# Fitting a nanobody to an acidic, partly oily surface

Carboxylates and hydrophobic side chains make awkward neighbours in a binding site. The acids need water or a polar partner, while the oily groups gain from being covered, and a binder has to serve both within a small area. That is the problem posed by this site on an antitoxin SocA-like Panacea domain-containing protein from Alphaproteobacteria, where aspartates and glutamates lie among aromatic and aliphatic residues.

The target sequence, which may be one domain of the protein: MTRFEFDWEKAIQAIDYIASLRPGLTQYYIGKVMFFADREHLIDFGRPISGDKYVAMEHGPVPSAIRDLLKTDTGYPDEIVDQLNGRLDIKPDGNKQHVFSKGVNDFPRLSGSDKAYLQASLDKYGAMSFTQLKAVSHKDPAYEAAWAKAGAANEMDVELWFDDFEDPDLAKAQLRENTQCIA

The starting binder, a 126-residue nanobody: QVQLVESGGGLVQAGGSLRLSCAASGRTYILRFYGWFRQAPGKEREIVGAINWFIGEPYYADSVRGRVTISRDYAQNTVYLQMNSLKPEDTAVYYCAARRRAFFNGFYDEKNYDYWGQGTQVTVSS

Modelled complex:
């Protein structure tokens, strides 16, 4: 299964960018906006934005490492948590986490295309109701395949997004080659 | 499967403006990139411009830069070509085309577009 290296610093800046444009989104919405931005950027450029792994859960695709970044009191080294806290103010409300930018307003890890795809995902998917967003995320072919497997939180296969390409085998081969290239 | 229908063509005087529409229907979720092409009498078909469907970023041929705008409407699955300051040499059949993307490459080349409309005539009088 094709996997990319997770870039926690870039992911934090991506979340900060989203929150600077739309303050107070829940972790659910942040996760879905990131999912569609990562998917579309991968399809168009052959690389993701965050490099996160997506798993199929009841309410749609979930970014594994980003989900953990947005939890209070979880798992990450102090260096990463300090960077997160320097950029984001995460306010719990029951089982929800509302995400706010602290206004650093500088995103050196995000390329122009990263920002454009985050913005476009936010505009399209961030405006949907919970029910609409859940429904559209369930229709994703990589989600459907992972959800159909036995077990919980099965990893989504990003190569399935390339089945509609003119030459899927060539596109998938290029995708695998891209995961080995650090330019 | 996928159908593209152009509209908005017609006769217009030099210096005037015209807006063309391309309505997409069918399996449009596979379409990643739309292009506008034109073919003047006796000439080869040429690109006017193109747009990335997801981010809405347009690209324009040098011959029309500054005079045209390409945009899209998510809700109507429609792409627009706004043409201003029209000249007699803009007289052509204008085609909408769409493609599945295999990564950024070759959007200038009509061979990379999978689906085509039937075209709409634009005539610019002196």
């Amino acid at each position: 299964m094709t996997r990319f290296e997770f870039d926690w610093e870039k992911a934090i800046q991506a979340i900060d960018y989203i929150a600077s444009l739309r303050p107070g989104l829940t972790q659910y919405y942040i996760g879905k906006v990131m999912f569609f931005a990562d998917r579309e950027h991968l399809i168009d450029f052959g690389r993701p934005i965050s490099g996160d792994k997506y798993v199929a859960m009841e309410h749609g695709p979930v970014p594994s490492a980003i989900r953990d970044l947005l939890k209070t009191d979880t798992g990450y080294p102090d260096e990463i948590v300090d960077q997160l806290n320097g950029r984001l103010d995460i306010k719990p409300d029951g089982n929800k986490q509302h995400v706010f930018s602290k206004g650093v307003n500088d995103f050196p890890r995000l390329s122009g295309s990263d920002k454009a795809y985050l913005q476009a995902s936010l505009d399209k998917y961030g405006a949907m109701s919970f029910t609409q967003l859940k429904a559209v995320s369930h229709k994703d072919p990589a989600y459907e395949a992972a959800w159909a497997k036995a077990g919980a939180a099965n990893e989504m296969d990003v190569e399935l997004w390339f089945d509609d390409f003119e030459d899927p085998d060539l596109a998938k081969a290029q995708l695998r080659e891209n995961t080995q290239c650090i330019a | 499967q996928v159908q593209l229908v152009e509209s908005g063509g017609g006769l217009v005087q030099a210096g005037g403006s015209l807006r063309l529409s391309c309505a997409a229907s069918g399996r449009t979720y596979i379409l990643r990139f739309y292009g506008w092409f034109r073919q003047a009498p006796g000439k080869e078909r040429e690109i006017v411009g193109a747009i990335n469907w997801f981010i809405g970023e347009p690209y324009y041929a040098d011959s029309v830069r500054g005079r045209v705008t390409i945009s899209r409407d998510y809700a109507q699955n429609t792409v627009y070509l706004q043409m201003n300051s029209l000249k007699p040499e803009d007289t052509a059949v204008y085609y909408c085309a769409a493609r599945r993307r295999a990564f950024f490459n070759g959007f200038y080349d009509e061979k990379n577009y999978d689906y085509w409309g039937q075209g709409t005539q634009v005539t610019v009088s002196s």

All structures and binding effects described here are computed, and none has been measured. Residues are numbered sequentially along each chain, without an antibody numbering scheme.

In the starting model, the binder's CDR1 reaches the target's acidic E40, D44 and D164. CDR2 lies against a helical face that includes target A116, Y117, A120 and S121, and CDR3 meets the region around target F45, F162 and F165. Each design is built on the best one so far, called the reference, and compared with it.

## 1. F103K

Compared with the starting nanobody, the F103K variant is predicted to bind worse. In the reference, this CDR3 phenylalanine rests against target F45, G46, F162 and Q174. With lysine, the model finds no reliable binding arrangement, so there are no new contacts to read. A plausible inference is that this largely nonpolar patch suits a broad ring better than a thin, charged chain. F103 stays.

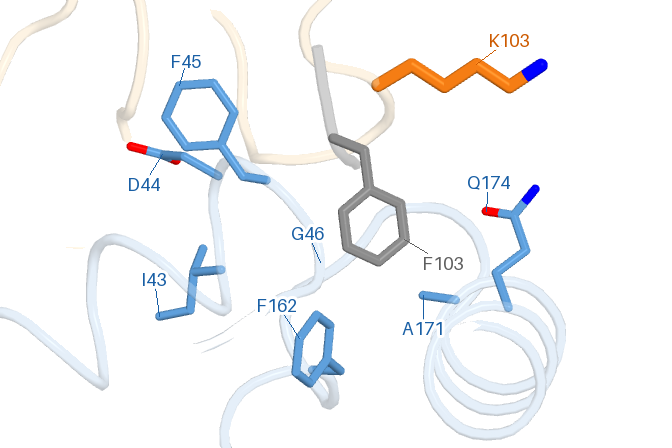
F103K laid onto the earlier design's pose near target F45, G46, F162 and Q174, with the old side chain in gray, the new one in orange and target residues in blue. Each close-up shows one of several predicted models, with close polar atoms joined by dashes; only those that persist from model to model count as bonds in the text.

## 2. F54E

For F54E, the prediction is much weaker binding. The binder's F54, in CDR2, lies across target E40, Y117, A120 and S121, and the glutamate variant has no dependable pose. The substitution removes a ring and puts a negative charge near the target's E40, either of which could be costly. The reference is unchanged.

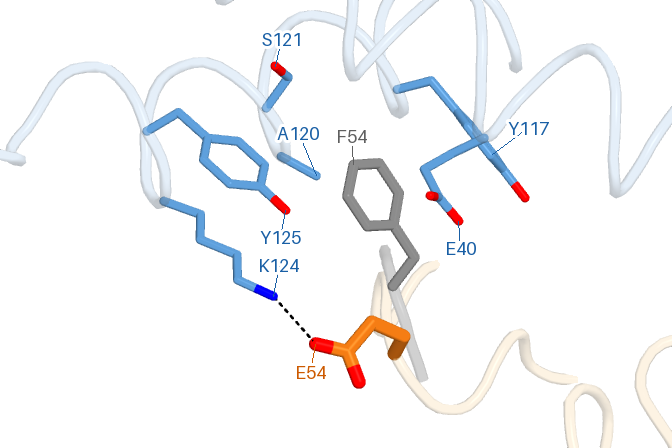
F54E beside target E40, Y117, A120 and S121.

## 3. R27K

R27K is predicted to be neutral for binding. This CDR1 arginine only grazes target D164, and lysine makes no lasting contact with the target. Exchanging one positive side chain for another at the rim seems to matter little, and R27 is kept.

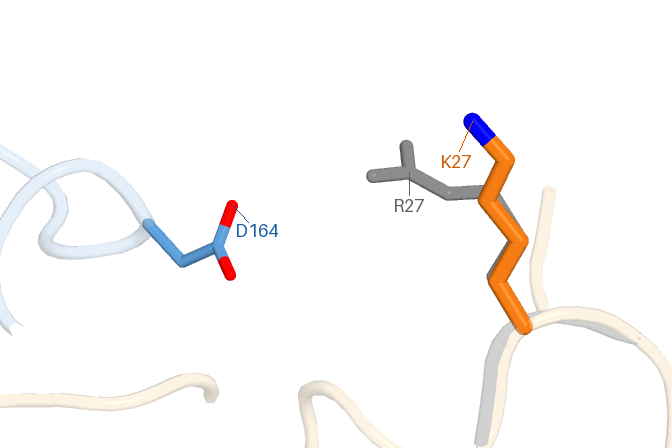
R27K and target D164.

## 4. F54V

The F54V variant comes out about level with the reference in predicted binding. Valine still meets target E40 and Y117 but no longer reaches A120 or S121. Elsewhere, binder I30 and R32 pick up target F165, and binder A102 picks up target F162. These small adjustments may make up for the lost ring. With no net gain, F54 remains.

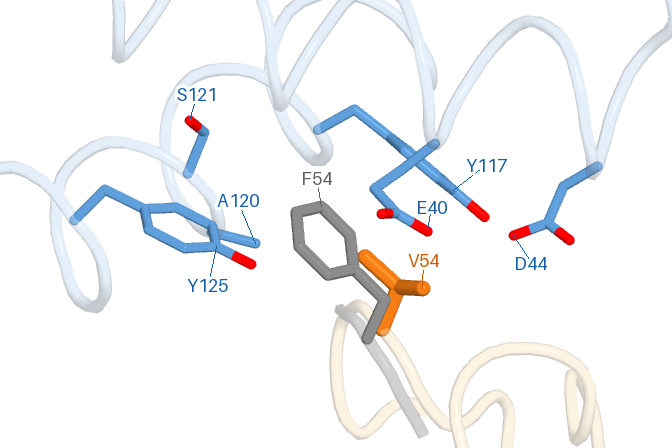
F54V among target E40, Y117, A120 and S121.

## 5. F54R

With F54R, the computed verdict is far worse. A positive charge might look like a good partner for target E40, yet no convincing complex emerges to replace the one in which phenylalanine covers target Y117 and A120. Since both charge signs fare badly, this spot probably prefers an uncharged group. The substitution is dropped.

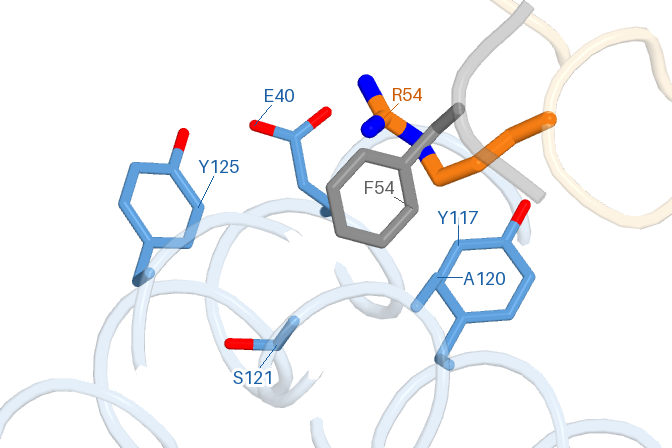
F54R with target E40, Y117, A120 and S121.

## 6. Y29H

Y29H is expected to leave binding about the same. Tyrosine and histidine both just brush target D164 from CDR1. Binder N52 gains a hydrogen bond to target D44, while binder R32, I55 and A102 lose their packing against target I43, A116 and F165, respectively. The reshuffle appears to balance out, and Y29 stays.

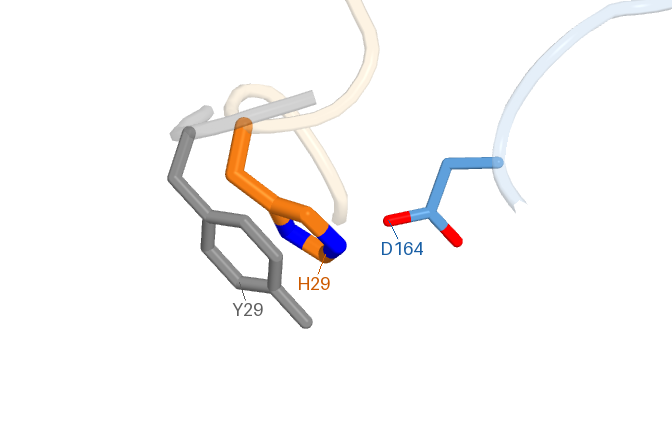
Y29H next to target D164.

## 7. F103L

Set against the reference, F103L is predicted to bind worse. Leucine gives up the ring's packing on target F45, G46, F162 and Q174 and settles on target A171. The neighbouring binder A102 also loses target F165. Leucine is oily and uncharged, so hydrophobicity alone seems insufficient here, and the reach and flat shape of phenylalanine probably count. F103 is retained.

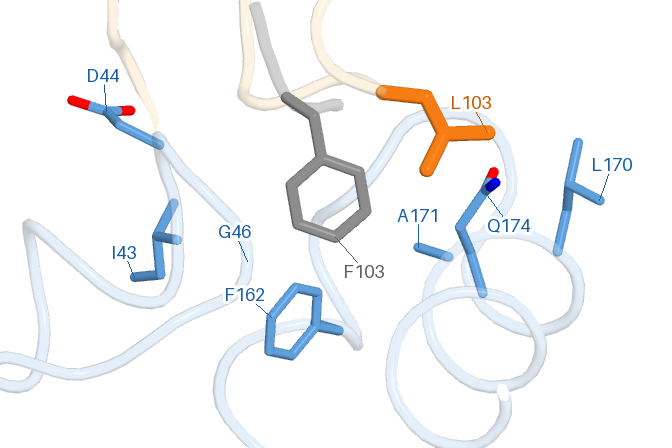
F103L near target G46, F162, A171 and Q174.

## 8. R32T

The call on R32T is weaker predicted binding. From CDR1, R32 forms salt bridges with target E40 and D44 and lies along target I43. The threonine variant cannot be placed with confidence. A short, neutral side chain cannot make those salt bridges, which may hurt if nothing else steps in. The reference keeps R32.

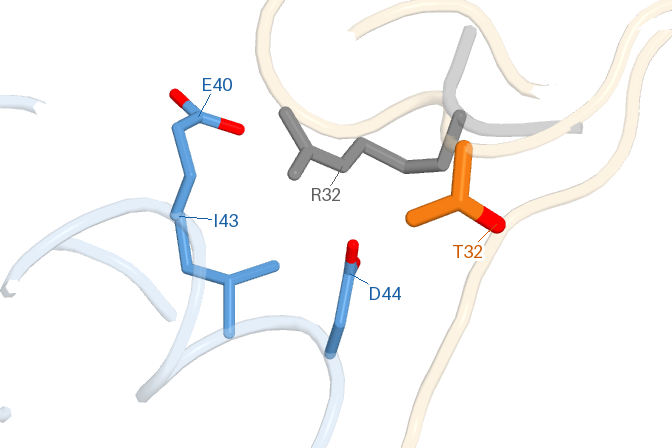
R32T facing target E40, I43 and D44.

## 9. R27Q + F54N

Together, R27Q + F54N are predicted to be strongly detrimental. No trustworthy pose remains to show what replaces R27's light touch on target D164 or F54's packing on the helical face. Putting a polar amide at 54 is the likelier cause, given how much more of the target that position covers, but neither substitution is tested alone. Neither is carried forward.

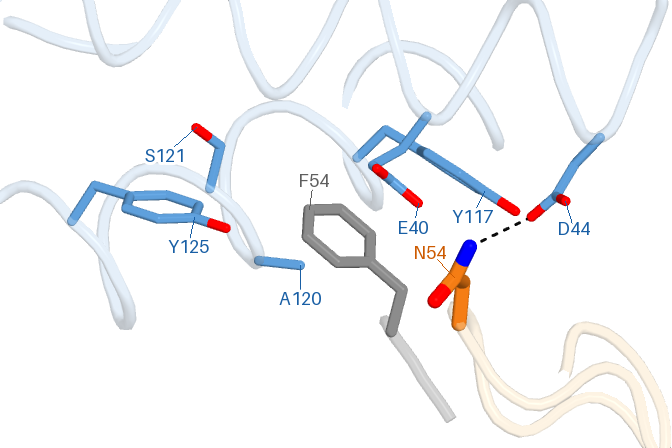
The F54N part of this design, with target E40, Y117, A120 and S121.

## 10. R32N

The R32N variant is judged equivalent to the reference in modelled binding. Asparagine loses the salt bridges and only skims target D44, and binder A102 lets go of target F165. However, the binder's R101, in CDR3, now forms a salt bridge with target E40.

That stand-in may explain why asparagine is tolerated, although the contacts do not say why threonine fares differently. R32 is thus replaceable in this setting, but with nothing gained it stays.

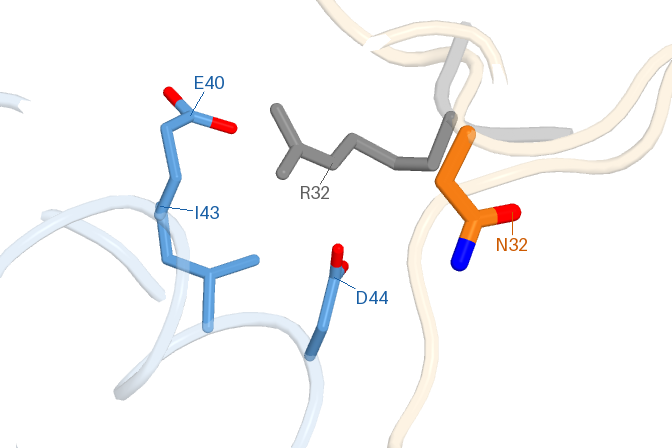
R32N beside target E40, I43 and D44.

## 11. R101K

For R101K, the prediction is better binding. The arginine in the reference hardly reaches target F165. Lysine packs against target I43 and F165, and its backbone forms a hydrogen bond with the backbone of target E166.

Other residues shift too. Binder R32 gains a hydrogen bond to the backbone of target E40, N52 gains one to target D44, and F103 reaches target I43. Binder R32 loses its own packing on I43, and A102 loses F165.

The charge is unchanged, so the benefit probably comes from fit: lysine's slimmer tip may let its hydrocarbon chain lie closer to the oily residues. This design becomes the reference.

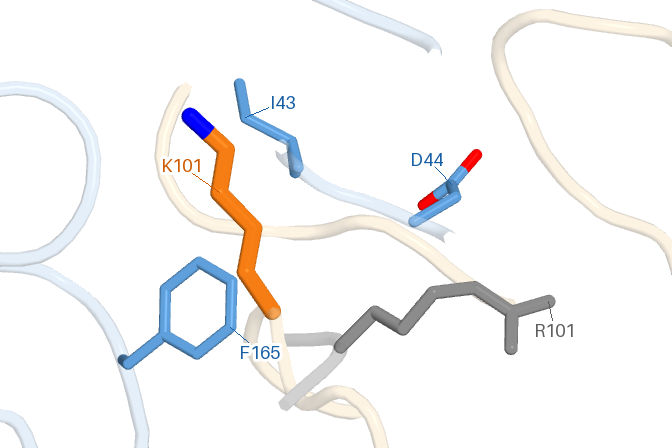
R101K with target I43, D44 and F165.

## 12. R32Y

On the new reference, R32Y is predicted to be very damaging. Arginine supplies salt bridges to target E40 and D44 plus the hydrogen bond to E40's backbone, whereas tyrosine yields no credible complex. Lost charge is unlikely to be the whole story, since asparagine is tolerated on the starting binder. A bulky, rigid ring may also fit poorly against these acids. R32 is kept.

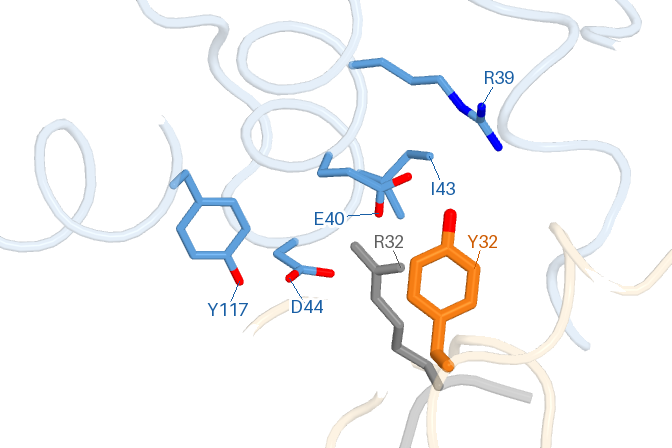
R32Y near target E40, I43, D44 and Y117.

## 13. I30K

The I30K variant shows no real difference in computed binding. Isoleucine at this CDR1 position rests on target D164, and lysine does the same without forming a salt bridge. Opposite charges at a watery edge often gain little from being close, which may be the case here. The reference keeps I30.

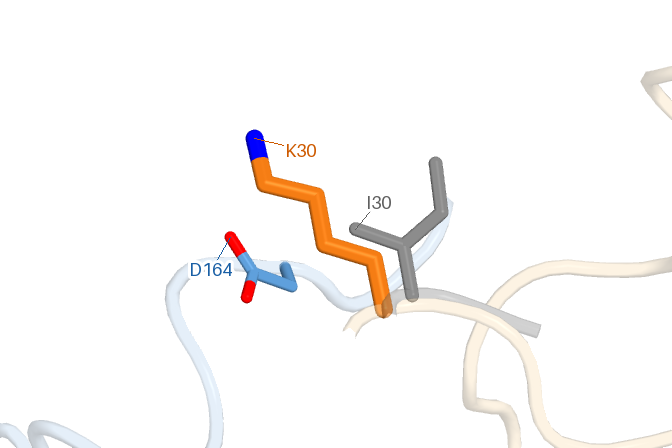
I30K against target D164.

## 14. Y29F + R32Y

The call on Y29F + R32Y is far weaker predicted binding. In the current reference, Y29 packs on target D164 and R32 pairs with target E40 and D44. The double variant has no settled pose. R32Y alone already causes a large drop, so this design says little about removing the hydroxyl at 29. Both are discarded.

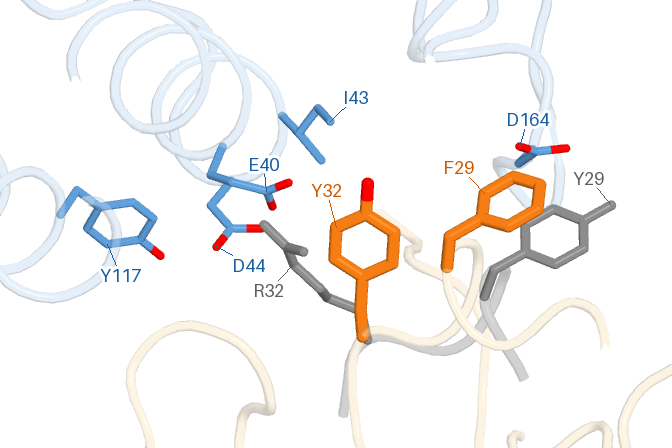
Y29F + R32Y with target E40, I43, D44 and D164.

## 15. F54L

F54L is expected to be highly detrimental to binding. The ring's contacts with target E40, Y117, A120 and S121 give way to an uncertain pose. This is surprising, because the smaller valine is tolerated, and the contacts do not explain it. Branching may matter, or the background may, as valine is tested without R101K. Being hydrophobic does not appear to be enough, and F54 stays.

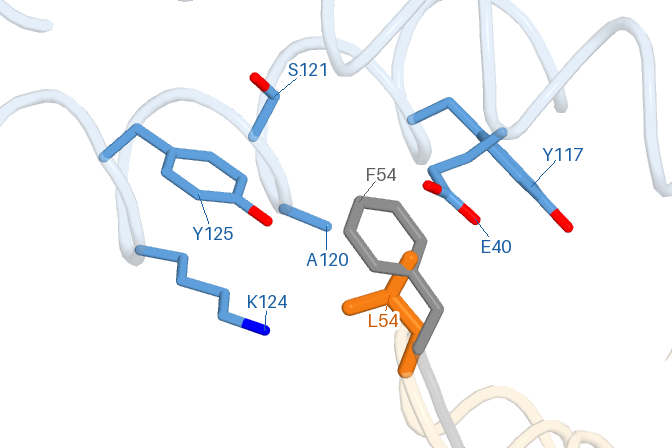
F54L among target E40, Y117, A120 and S121.

## 16. I55T

Compared with the reference, I55T is predicted to bind far better. In CDR2, isoleucine touches target A116 and Y117, and threonine keeps both while adding A120. Binder N52 trades its hydrogen bond to target D44 for one to target Y117. The hydrogen bonds from binder R32 and K101 to the target's backbone are lost.

Threonine is branched like isoleucine but smaller and more polar, which may let the loop sit more comfortably on the helix. Still, the starting binder shows similar CDR2 contacts, so they do not account for the size of the gain. The design, carrying R101K + I55T, becomes the reference.

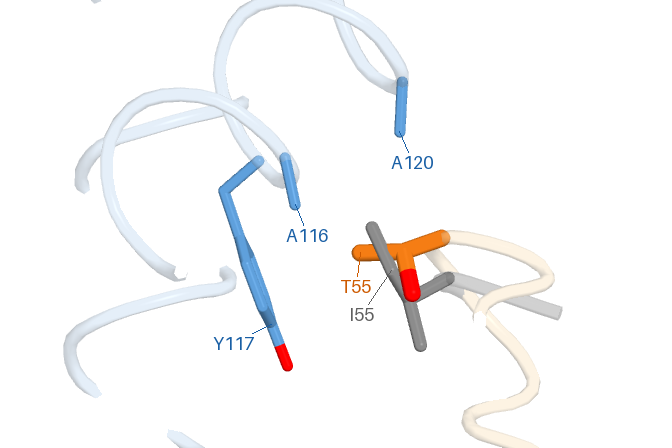
I55T on target A116, Y117 and A120.

## 17. I30L + A102G

For I30L + A102G, the computed verdict is better. In this reference, I30 has no stable contact with the target, while leucine packs on target D164. At CDR3 position 102, glycine lightly touches target I43, D44 and F165, just as alanine does. Leucine may reach further, and glycine may ease the backbone between binder K101 and F103, but their contributions cannot be separated. Both are kept.

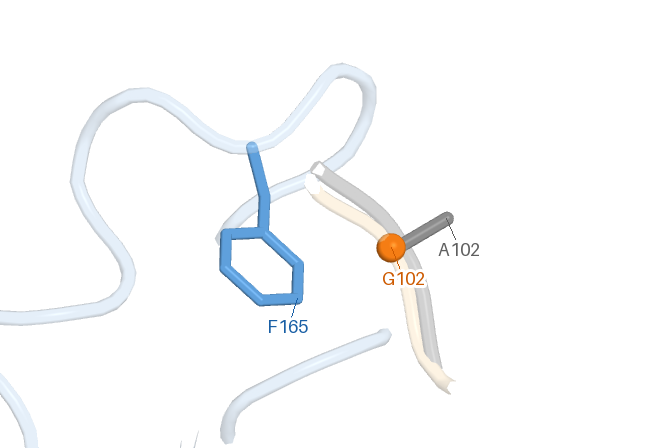
The A102G part of this design, beside target F165.

## What this target wants

The best design overall carries I30L + I55T + R101K + A102G. It is predicted to bind far better than the starting nanobody, and its interface is modelled with confidence.

Its sequence: QVQLVESGGGLVQAGGSLRLSCAASGRTYLLRFYGWFRQAPGKEREIVGAINWFTGEPYYADSVRGRVTISRDYAQNTVYLQMNSLKPEDTAVYYCAARRKGFFNGFYDEKNYDYWGQGTQVTVSS

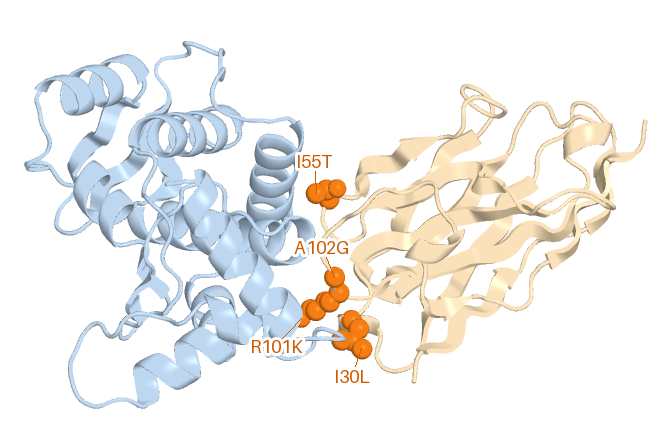
The final complex, with the target in pale blue, the binder in pale orange and the side chains that differ from the start as orange spheres.

The predictions favor phenylalanine at binder positions 54 and 103. F54 covers target E40, Y117, A120 and S121, and in the final model F103 lies among target I43, G46, F162, F165, A171 and Q174. Valine is tolerated at 54 on the starting binder, but leucine and the charged residues tried fare poorly at both positions.

For the acids, the models favor well-placed positive side chains. Binder R32 pairs with target E40 and D44, and although asparagine can stand in, threonine and especially tyrosine are best avoided. Lysine is preferred to arginine at 101, where it ends up packing on target F165 and forming a salt bridge with D164.

Against target A116, Y117 and A120, the predictions strongly favor the small threonine at binder position 55. Leucine at 30 and glycine at 102 are supported only as a pair. The hydrogen bonds from binder N52 to target Y117 and from the backbone of binder F104 to that of target D44 appear in both the starting and final models, though neither position is varied.

The single substitutions at binder positions 27, 29 and 30, on the rim near target D164, are computed to make little difference. Avoid adding charge simply because an acid is nearby: on this surface, the predictions favor side chains whose shape fits as well as their chemistry.